The starting design, a 67-residue minibinder with three helices, lay with its first two helices against a myoglobin-like protein from Gigantopelta aegis, while the loop after helix 2 reached in among the target's helices.

Target sequence: MCETIKADWNNKIAKDLQGHGTAIFVNFLIANPDEQKKFTKFATVAADGLPGNSQLQAHALVVMKKLGEIINAPDINAATKDLAASHKTMNVLVPNFKKLFVVIVDYVVAKAGADRGTWTAALDAIAVAIGSQQG

Starting binder: MSEYERLIEEFAAEFRELFPGLSEEEARRMAKEAVLMYLDGGFYPPQPDDPEAVDRAMERKIRELRQ

Modelled complex:
Amino acid sequence: MCETIKADWNNKIAKDLQGHGTAIFVNFLIANPDEQKKFTKFATVAADGLPGNSQLQAHALVVMKKLGEIINAPDINAATKDLAASHKTMNVLVPNFKKLFVVIVDYVVAKAGADRGTWTAALDAIAVAIGSQQG
Amino acid sequence: MSEYERLIEEFAAEFRELFPGLSEEEARRMAKEAVLMYLDGGFYPPQPDDPEAVDRAMERKIRELRQ
């Protein structure tokens, strides 16, 4: 990943992975209610209950830790290999990841003053890496 | 300490900090599920949803990673 993305993540987002992760995942599910059904532990939680839901909070933390690993990785194909394979078996494909990624871009632009073009290109590169390994 | 055990301890400690009412056993169970998700790519939840199935899936994943 480019150094600007790594700096935005490591110096700003990673200071509160839990809080930022929860906000991102709440925004993601509000924008994409059909995706919420795939998260069985909080599939039926009403939108106003999502920020305080402990299962969502725990899930979001894991997502942020993995995303940070991918962002900081020297080789994003290697870093996304297991993700691509496992999510293919769950029928979670590039369109699903892009729904999350657009929410992440919006969030980091608003919260960290990040450059939209730079972050969009970086997350598109991750989506390309995932899609190429899903076949 | 194995990478698997280290990850479980890390996640369990974070979950106990995040959810102070969790017992050590509850936090560790939650951490095992989190570690499986993390090792498996970490964006959407894996199935299965019961603790014993999670343990079996975890052991399989760790064998794969050590190869």

The binder's first helix met the target around Ala58, Leu61 and Lys65, its second around Val62 and Lys66, and the loop near His59 and His87. Every structure here, and every gain, loss or tie, was computed rather than measured. Each variant was made from the template, meaning the best design so far, and compared with it. Mutations always refer to the binder.

The first variant carried p.Phe15Trp, in helix 1, where phenylalanine rested on the target's Ala58. It was expected to bind more weakly than the template. Tryptophan reached the target's Leu61 and Val62 as well as Ala58, so extra contact did not mean a better fit. The larger ring may have been awkward to accommodate.

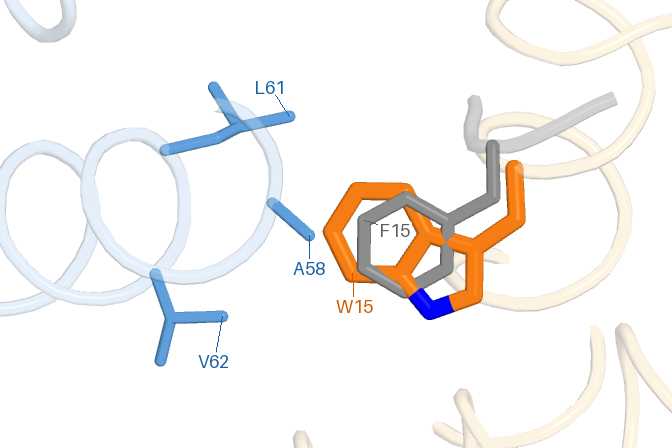
The p.Phe15Trp mutation beside target Ala58, Leu61 and Val62, with the old side chain gray, the new one orange and target residues blue. Throughout, dashed lines are the polar contacts of just the one model drawn; the text counts only contacts that most of the models share.

The binder was next altered by p.Phe43Thr. This loop phenylalanine sat in a pocket formed by the target's Val63, Lys66, Leu67, Leu83, His87, Phe97 and Phe101, its backbone hydrogen-bonded to His59. The predicted grip loosened. Threonine kept the backbone bond but lay against His87 alone, probably leaving the largely hydrophobic pocket unfilled.

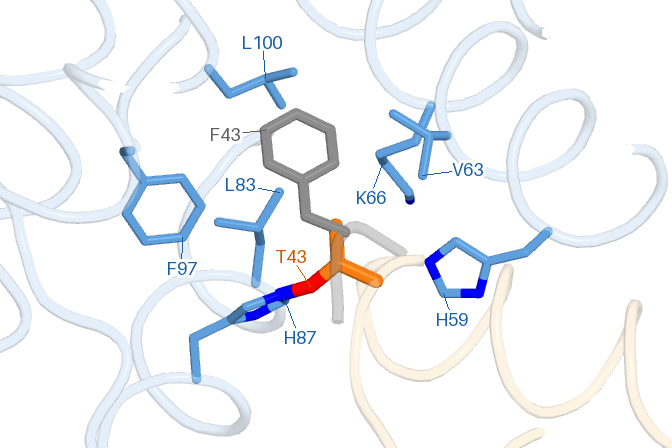
The p.Phe43Thr mutation among target His59, Val63, Leu83, His87 and Phe97.

With p.Phe15Pro, the ring on the target's Ala58 gave way to proline. This variant came out behind the template in the prediction. Proline made no lasting contact, and the salt bridge to target Lys65 passed from the binder's Glu14 to Glu10. Lacking a backbone NH, proline may also have distorted the helix.

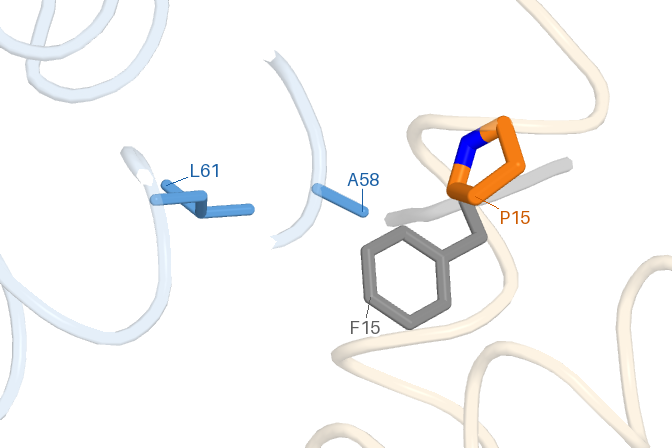
The p.Phe15Pro mutation near target Ala58 and Leu61.

Then came p.Gly41Tyr with p.Phe43Asp. The loop glycine had grazed the target's Lys66, Leu83 and His87, and the phenylalanine had occupied the pocket. The modelled hold was far looser, and the binder could not be placed reliably. Burying a charge or crowding the loop could each have been responsible.

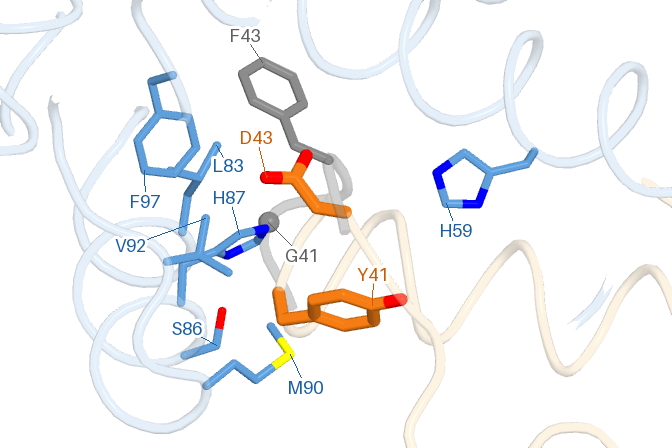
The p.Gly41Tyr and p.Phe43Asp variant laid onto the template's pose, near target His59, Leu83, His87 and Phe97.

In p.Pro45Glu, the residue replaced was a loop proline lying against the target's Phe39 and His59. Predicted affinity was neither clearly raised nor lowered. Glutamate leaned on target Met90 instead, suggesting that the proline's contacts were replaceable.

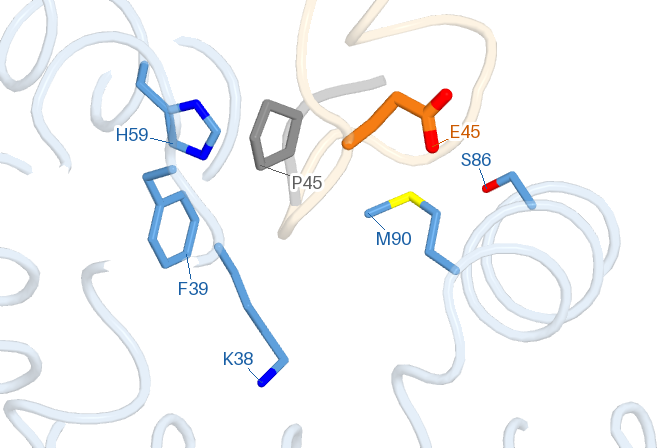
The p.Pro45Glu mutation near target Phe39, His59 and Met90.

The p.Gly42Ala mutation added a methyl group where the loop skimmed the target's Val63, Lys66 and His87. It left computed affinity about the same. Alanine brushed target Val63, Ser86 and His87, and the binder's Asp49 gained a hydrogen bond to target Thr40. There seemed to be room for a methyl, but little use for one.

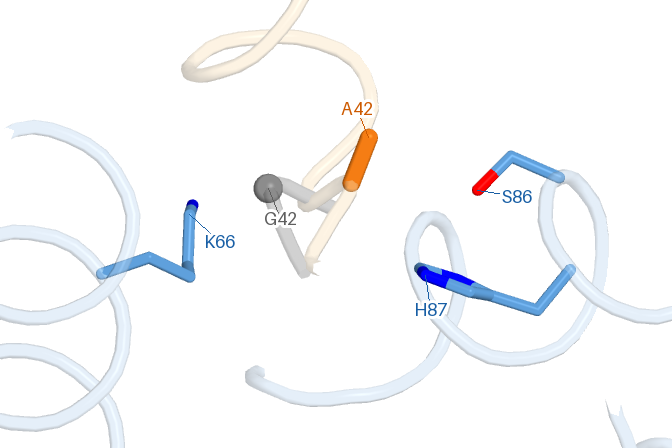
The p.Gly42Ala mutation beside target Lys66, Ser86 and His87.

Another variant combined p.Phe19Val, at a loop residue touching the target's Ser54 and Gln57, with p.Phe43Met in the pocket. Weaker binding was expected. Valine retained only Ser54, with the binder's Leu18 taking up Gln57. Methionine reached target Val63, Leu67, Leu83 and Phe97 but not Lys66 or Phe101. Either lost ring could have accounted for the decline.

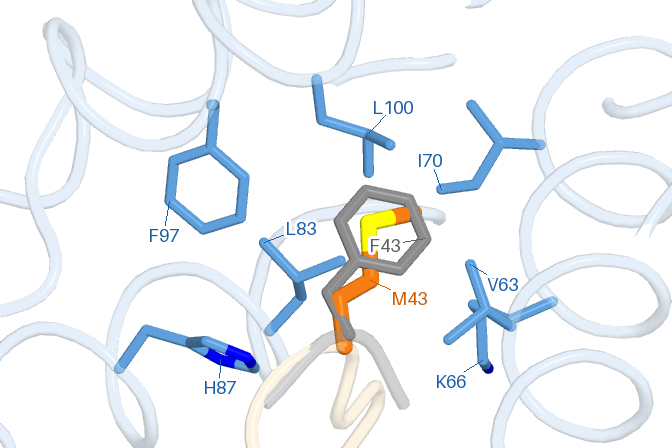
The p.Phe43Met mutation among target Val63, Leu83, His87 and Phe97.

The p.Tyr44Asn mutation removed a loop tyrosine that hydrogen-bonded to the target's Glu35 and lay against Lys38, Phe39, His87 and Val92. The binder's modelled grip slackened. Asparagine kept a backbone bond to His87 and touched it and target Met90, but lost the other partners. It was probably too short to replace either the ring or its hydroxyl.

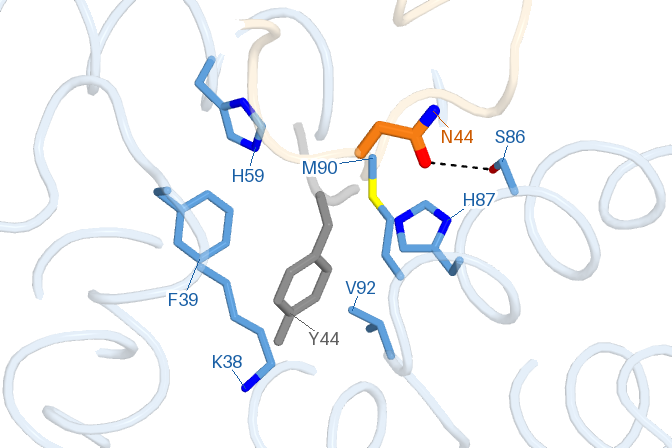
The p.Tyr44Asn mutation near target Lys38, Phe39, His87, Met90 and Val92.

With p.Phe43Asn, a small amide replaced the ring in the target's pocket. The prediction put it behind the template. Asparagine bonded to the backbone of target Ser86 and rested on His87 and Met90, while the binder's Tyr44 and Pro45 lost contacts. The polar group apparently stayed outside the pocket and unsettled its neighbours.

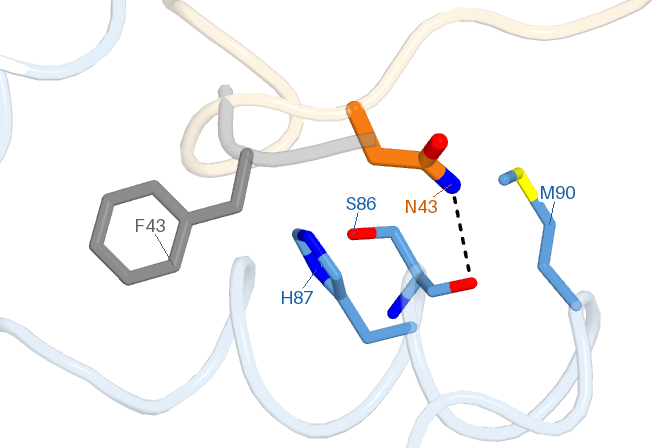
The p.Phe43Asn mutation near target Ser86, His87 and Met90, with the template laid onto the new pose.

Next, p.Phe43Gln was paired with p.Asp49Glu, which lengthened a loop residue salt-bridged to the target's Lys41. The computed hold was much looser, with no dependable pose to inspect. A polar group in the hydrophobic pocket would fit the earlier results, although the two mutations were not separated.

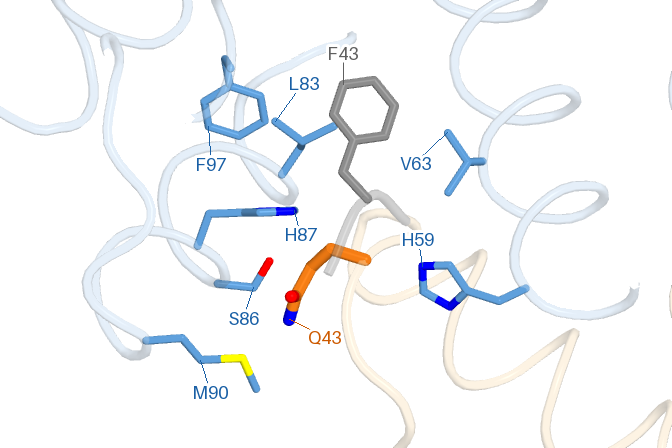
The p.Phe43Gln mutation near target His59, Val63, Leu83, His87 and Phe97.

At the end of helix 2, p.Asp40Asn neutralized a residue that made a backbone hydrogen bond with the target's Ser86. Predicted affinity rose, and this variant became the template. Asparagine kept the bond and also settled against Ser86. A neutral amide may have been easier than a carboxylate to draw partly out of water.

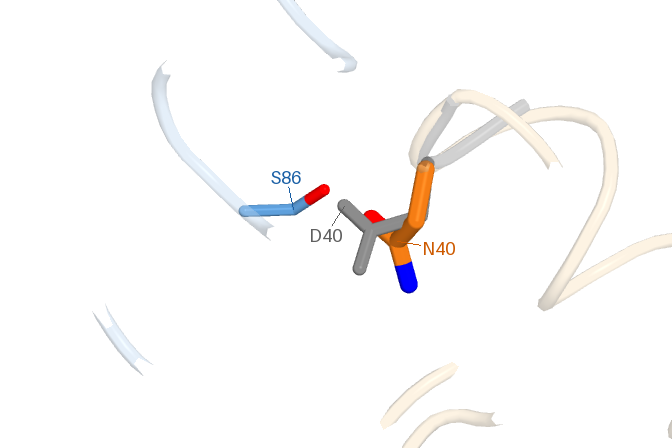
The p.Asp40Asn mutation beside target Ser86.

Within helix 3, p.Ala53Gly trimmed a residue that had no persistent contact with the target. Computed affinity was essentially unaltered, and the mutation was not kept. Glycine made no contact either, as suited a position away from the interface.

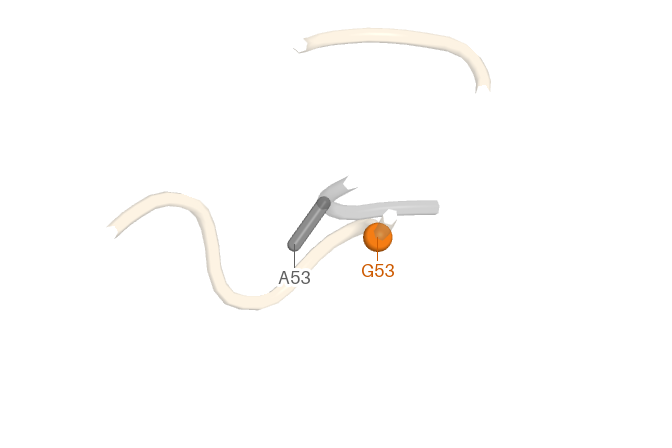
The p.Ala53Gly mutation, with no target residue close enough to draw.

The p.Pro45Ala and p.Pro46Gln mutations replaced adjacent loop prolines, the first against the target's Phe39 and His59, the second just grazing Met90. This variant was expected to bind more tightly, and both mutations were carried forward. Alanine made only light contacts and glutamine lay against Met90, while the binder's Asn40 no longer pressed against target Ser86. A less constrained loop may have seated better, but neither mutation could be credited alone.

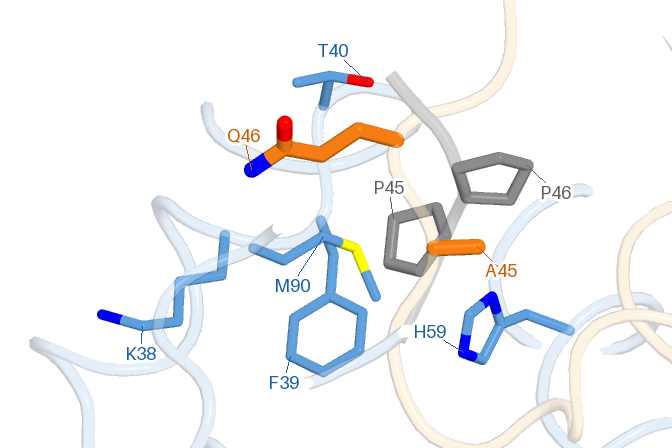
The p.Pro45Ala and p.Pro46Gln mutations near target Phe39, Thr40, His59 and Met90.

The binder was then altered by p.Phe11Met, in helix 1 against the target's Val62 and Lys65, together with the non-contacting p.Ala53Gly. Its predicted grip tightened, and both entered the template. Methionine touched only Lys65. The binder's Tyr44 gained target Met90, and its Asp49 lost the salt bridge to target Lys41. The earlier neutral result for p.Ala53Gly pointed toward methionine, though on a different template, and the contacts offered no clear explanation.

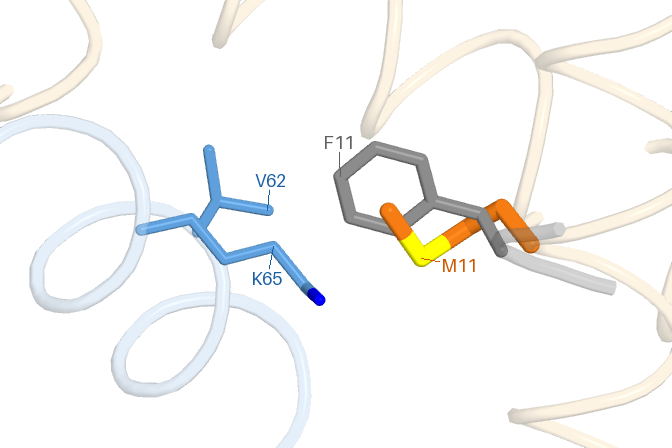
The p.Phe11Met mutation beside target Val62 and Lys65.

A further variant joined p.Met11Tyr, beside the target's Lys65, to p.Gly42Ala, where glycine skimmed target Val62, Val63, Lys66 and His87. It was predicted to fall far behind the template. Tyrosine touched Val62 and Lys65, as phenylalanine had, and alanine brushed target His59, Val63 and His87. Alanine had been tolerated before, which cast suspicion on tyrosine, but the loop had since changed and might no longer have accepted a methyl.

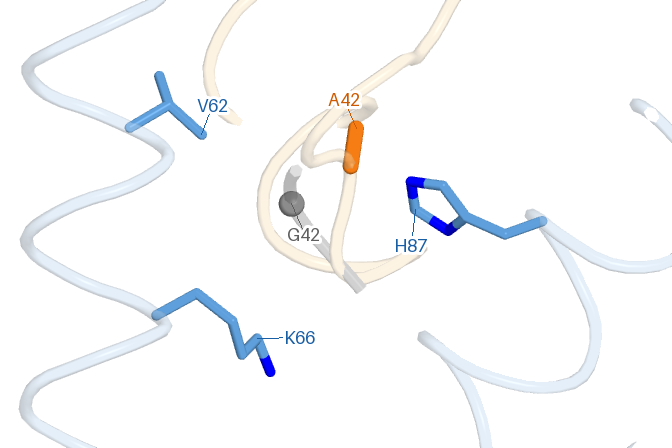
The p.Gly42Ala mutation near target Val62, Lys66 and His87.

In helix 2, p.Met37Arg replaced a methionine resting on the target's His59 and Val62. The modelled hold became tighter, and arginine was kept. It hydrogen-bonded to His59 while still lying against Val62, a plausible use of its polar tip and hydrocarbon stem. The binder's Gly42 gained a backbone bond to target His87, and its Phe43 exchanged target Phe101 for Ile70 and Leu100. The salt bridge from binder Glu33 to target Lys41 disappeared.

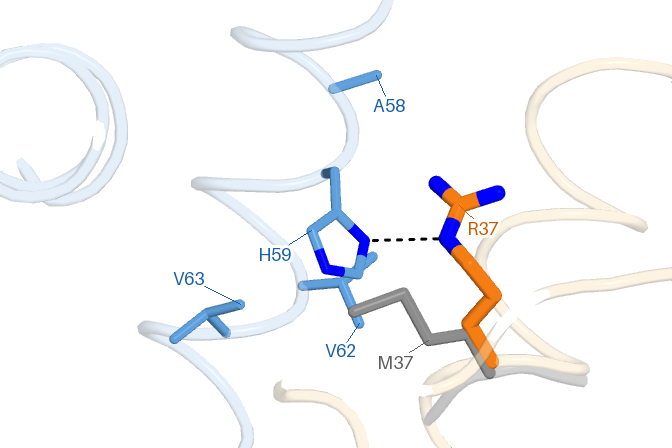
The p.Met37Arg mutation beside target Ala58, His59, Val62 and Val63.

The p.Phe19Tyr mutation, against the target's Ser54 and Gln57, came with p.Tyr38Glu. That helix 2 tyrosine lay along target Lys65 and Lys66, with a hydrogen bond to Glu69 and a backbone bond to Lys66. Predicted affinity dropped sharply, and no trustworthy pose emerged. Glutamate might have been repelled by Glu69 despite the nearby lysines, though the change at position 19 could also have contributed.

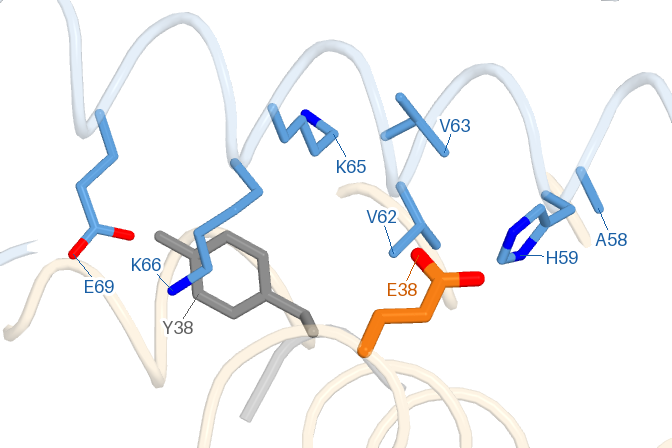
The p.Tyr38Glu mutation near target Lys65, Lys66 and Glu69, with the variant laid onto the template's pose.

Another pair was p.Ala45Gly, in light contact with the target's His59, His87 and Met90, and p.Arg56Ala, a helix 3 position making no regular contact. Together they greatly decreased computed affinity. Glycine still only grazed the target. The binder's Gly42 and Gln46 lost hydrogen bonds to target His87 and Thr40 respectively, although its Phe43 and Tyr44 gained contacts. The loop may have become too flexible, or the arginine may have supported the binder's fold.

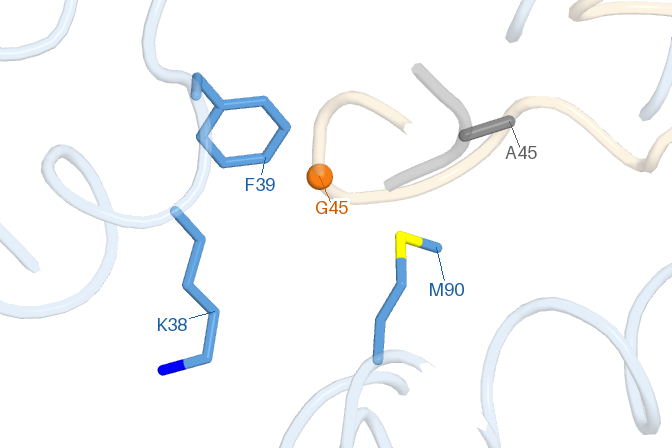
The p.Ala45Gly mutation near target Lys38, Phe39 and Met90, with the template laid onto the new pose.

The p.Glu14Tyr mutation replaced a helix 1 glutamate that touched the target's Leu61 and salt-bridged to Lys65. It was combined with p.Tyr38Glu, removing the ring beside target Lys65, Lys66 and Glu69. Far weaker binding was expected. Neither new residue kept a stable contact, and the binder's Gln46 lost its bond to target Thr40. Both variants containing p.Tyr38Glu had fared much worse, implicating that mutation without isolating it.

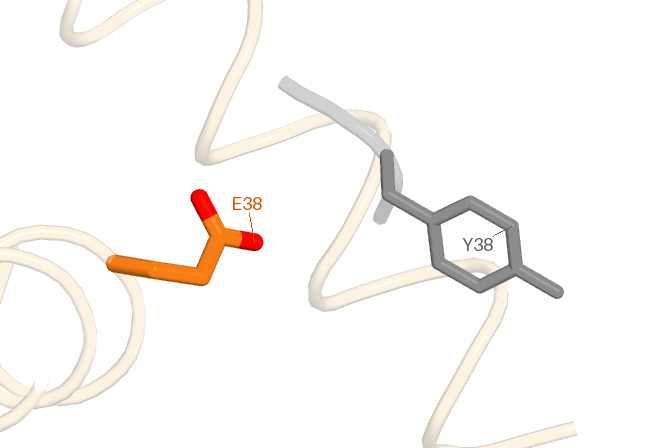
The p.Tyr38Glu mutation, with the template laid onto the new pose and no target residue close enough to draw.

The best design overall carried p.Phe11Met, p.Met37Arg, p.Asp40Asn, p.Pro45Ala, p.Pro46Gln and p.Ala53Gly. It was predicted to bind far better than the starting design, with a confidently modelled interface.

Final binder: MSEYERLIEEMAAEFRELFPGLSEEEARRMAKEAVLRYLNGGFYAQQPDDPEGVDRAMERKIRELRQ

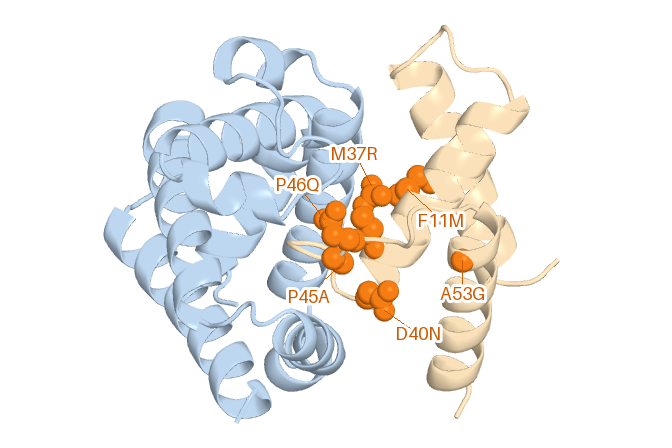
The final complex, with the target pale blue, the binder pale orange and side chains that differ from the start shown as orange spheres.

The predictions favored an interface built around two aromatic residues in the binder's loop. Phe43 filled the target's hydrophobic pocket around Val63, Leu67, Leu83 and Phe97, while Tyr44 covered target Phe39 and Val92 and bonded to Glu35. At binder position 15, phenylalanine suited target Ala58 better than tryptophan or proline. Near the pocket, the predictions preferred a long hydrogen-bond donor, the binder's Arg37, for target His59 and a neutral amide, its Asn40, beside target Ser86.

Evidence from paired mutations was less direct. It favored the binder's Met11, Glu14 and Tyr38 around target Lys65, and alanine and glutamine over the prolines at binder positions 45 and 46. The salt bridges to target Lys41 appeared dispensable. The changes to avoid, by these predictions, were small or polar side chains at binder positions 43 and 44, proline at 15 and, more tentatively, an acid at 38 or glycine at 45.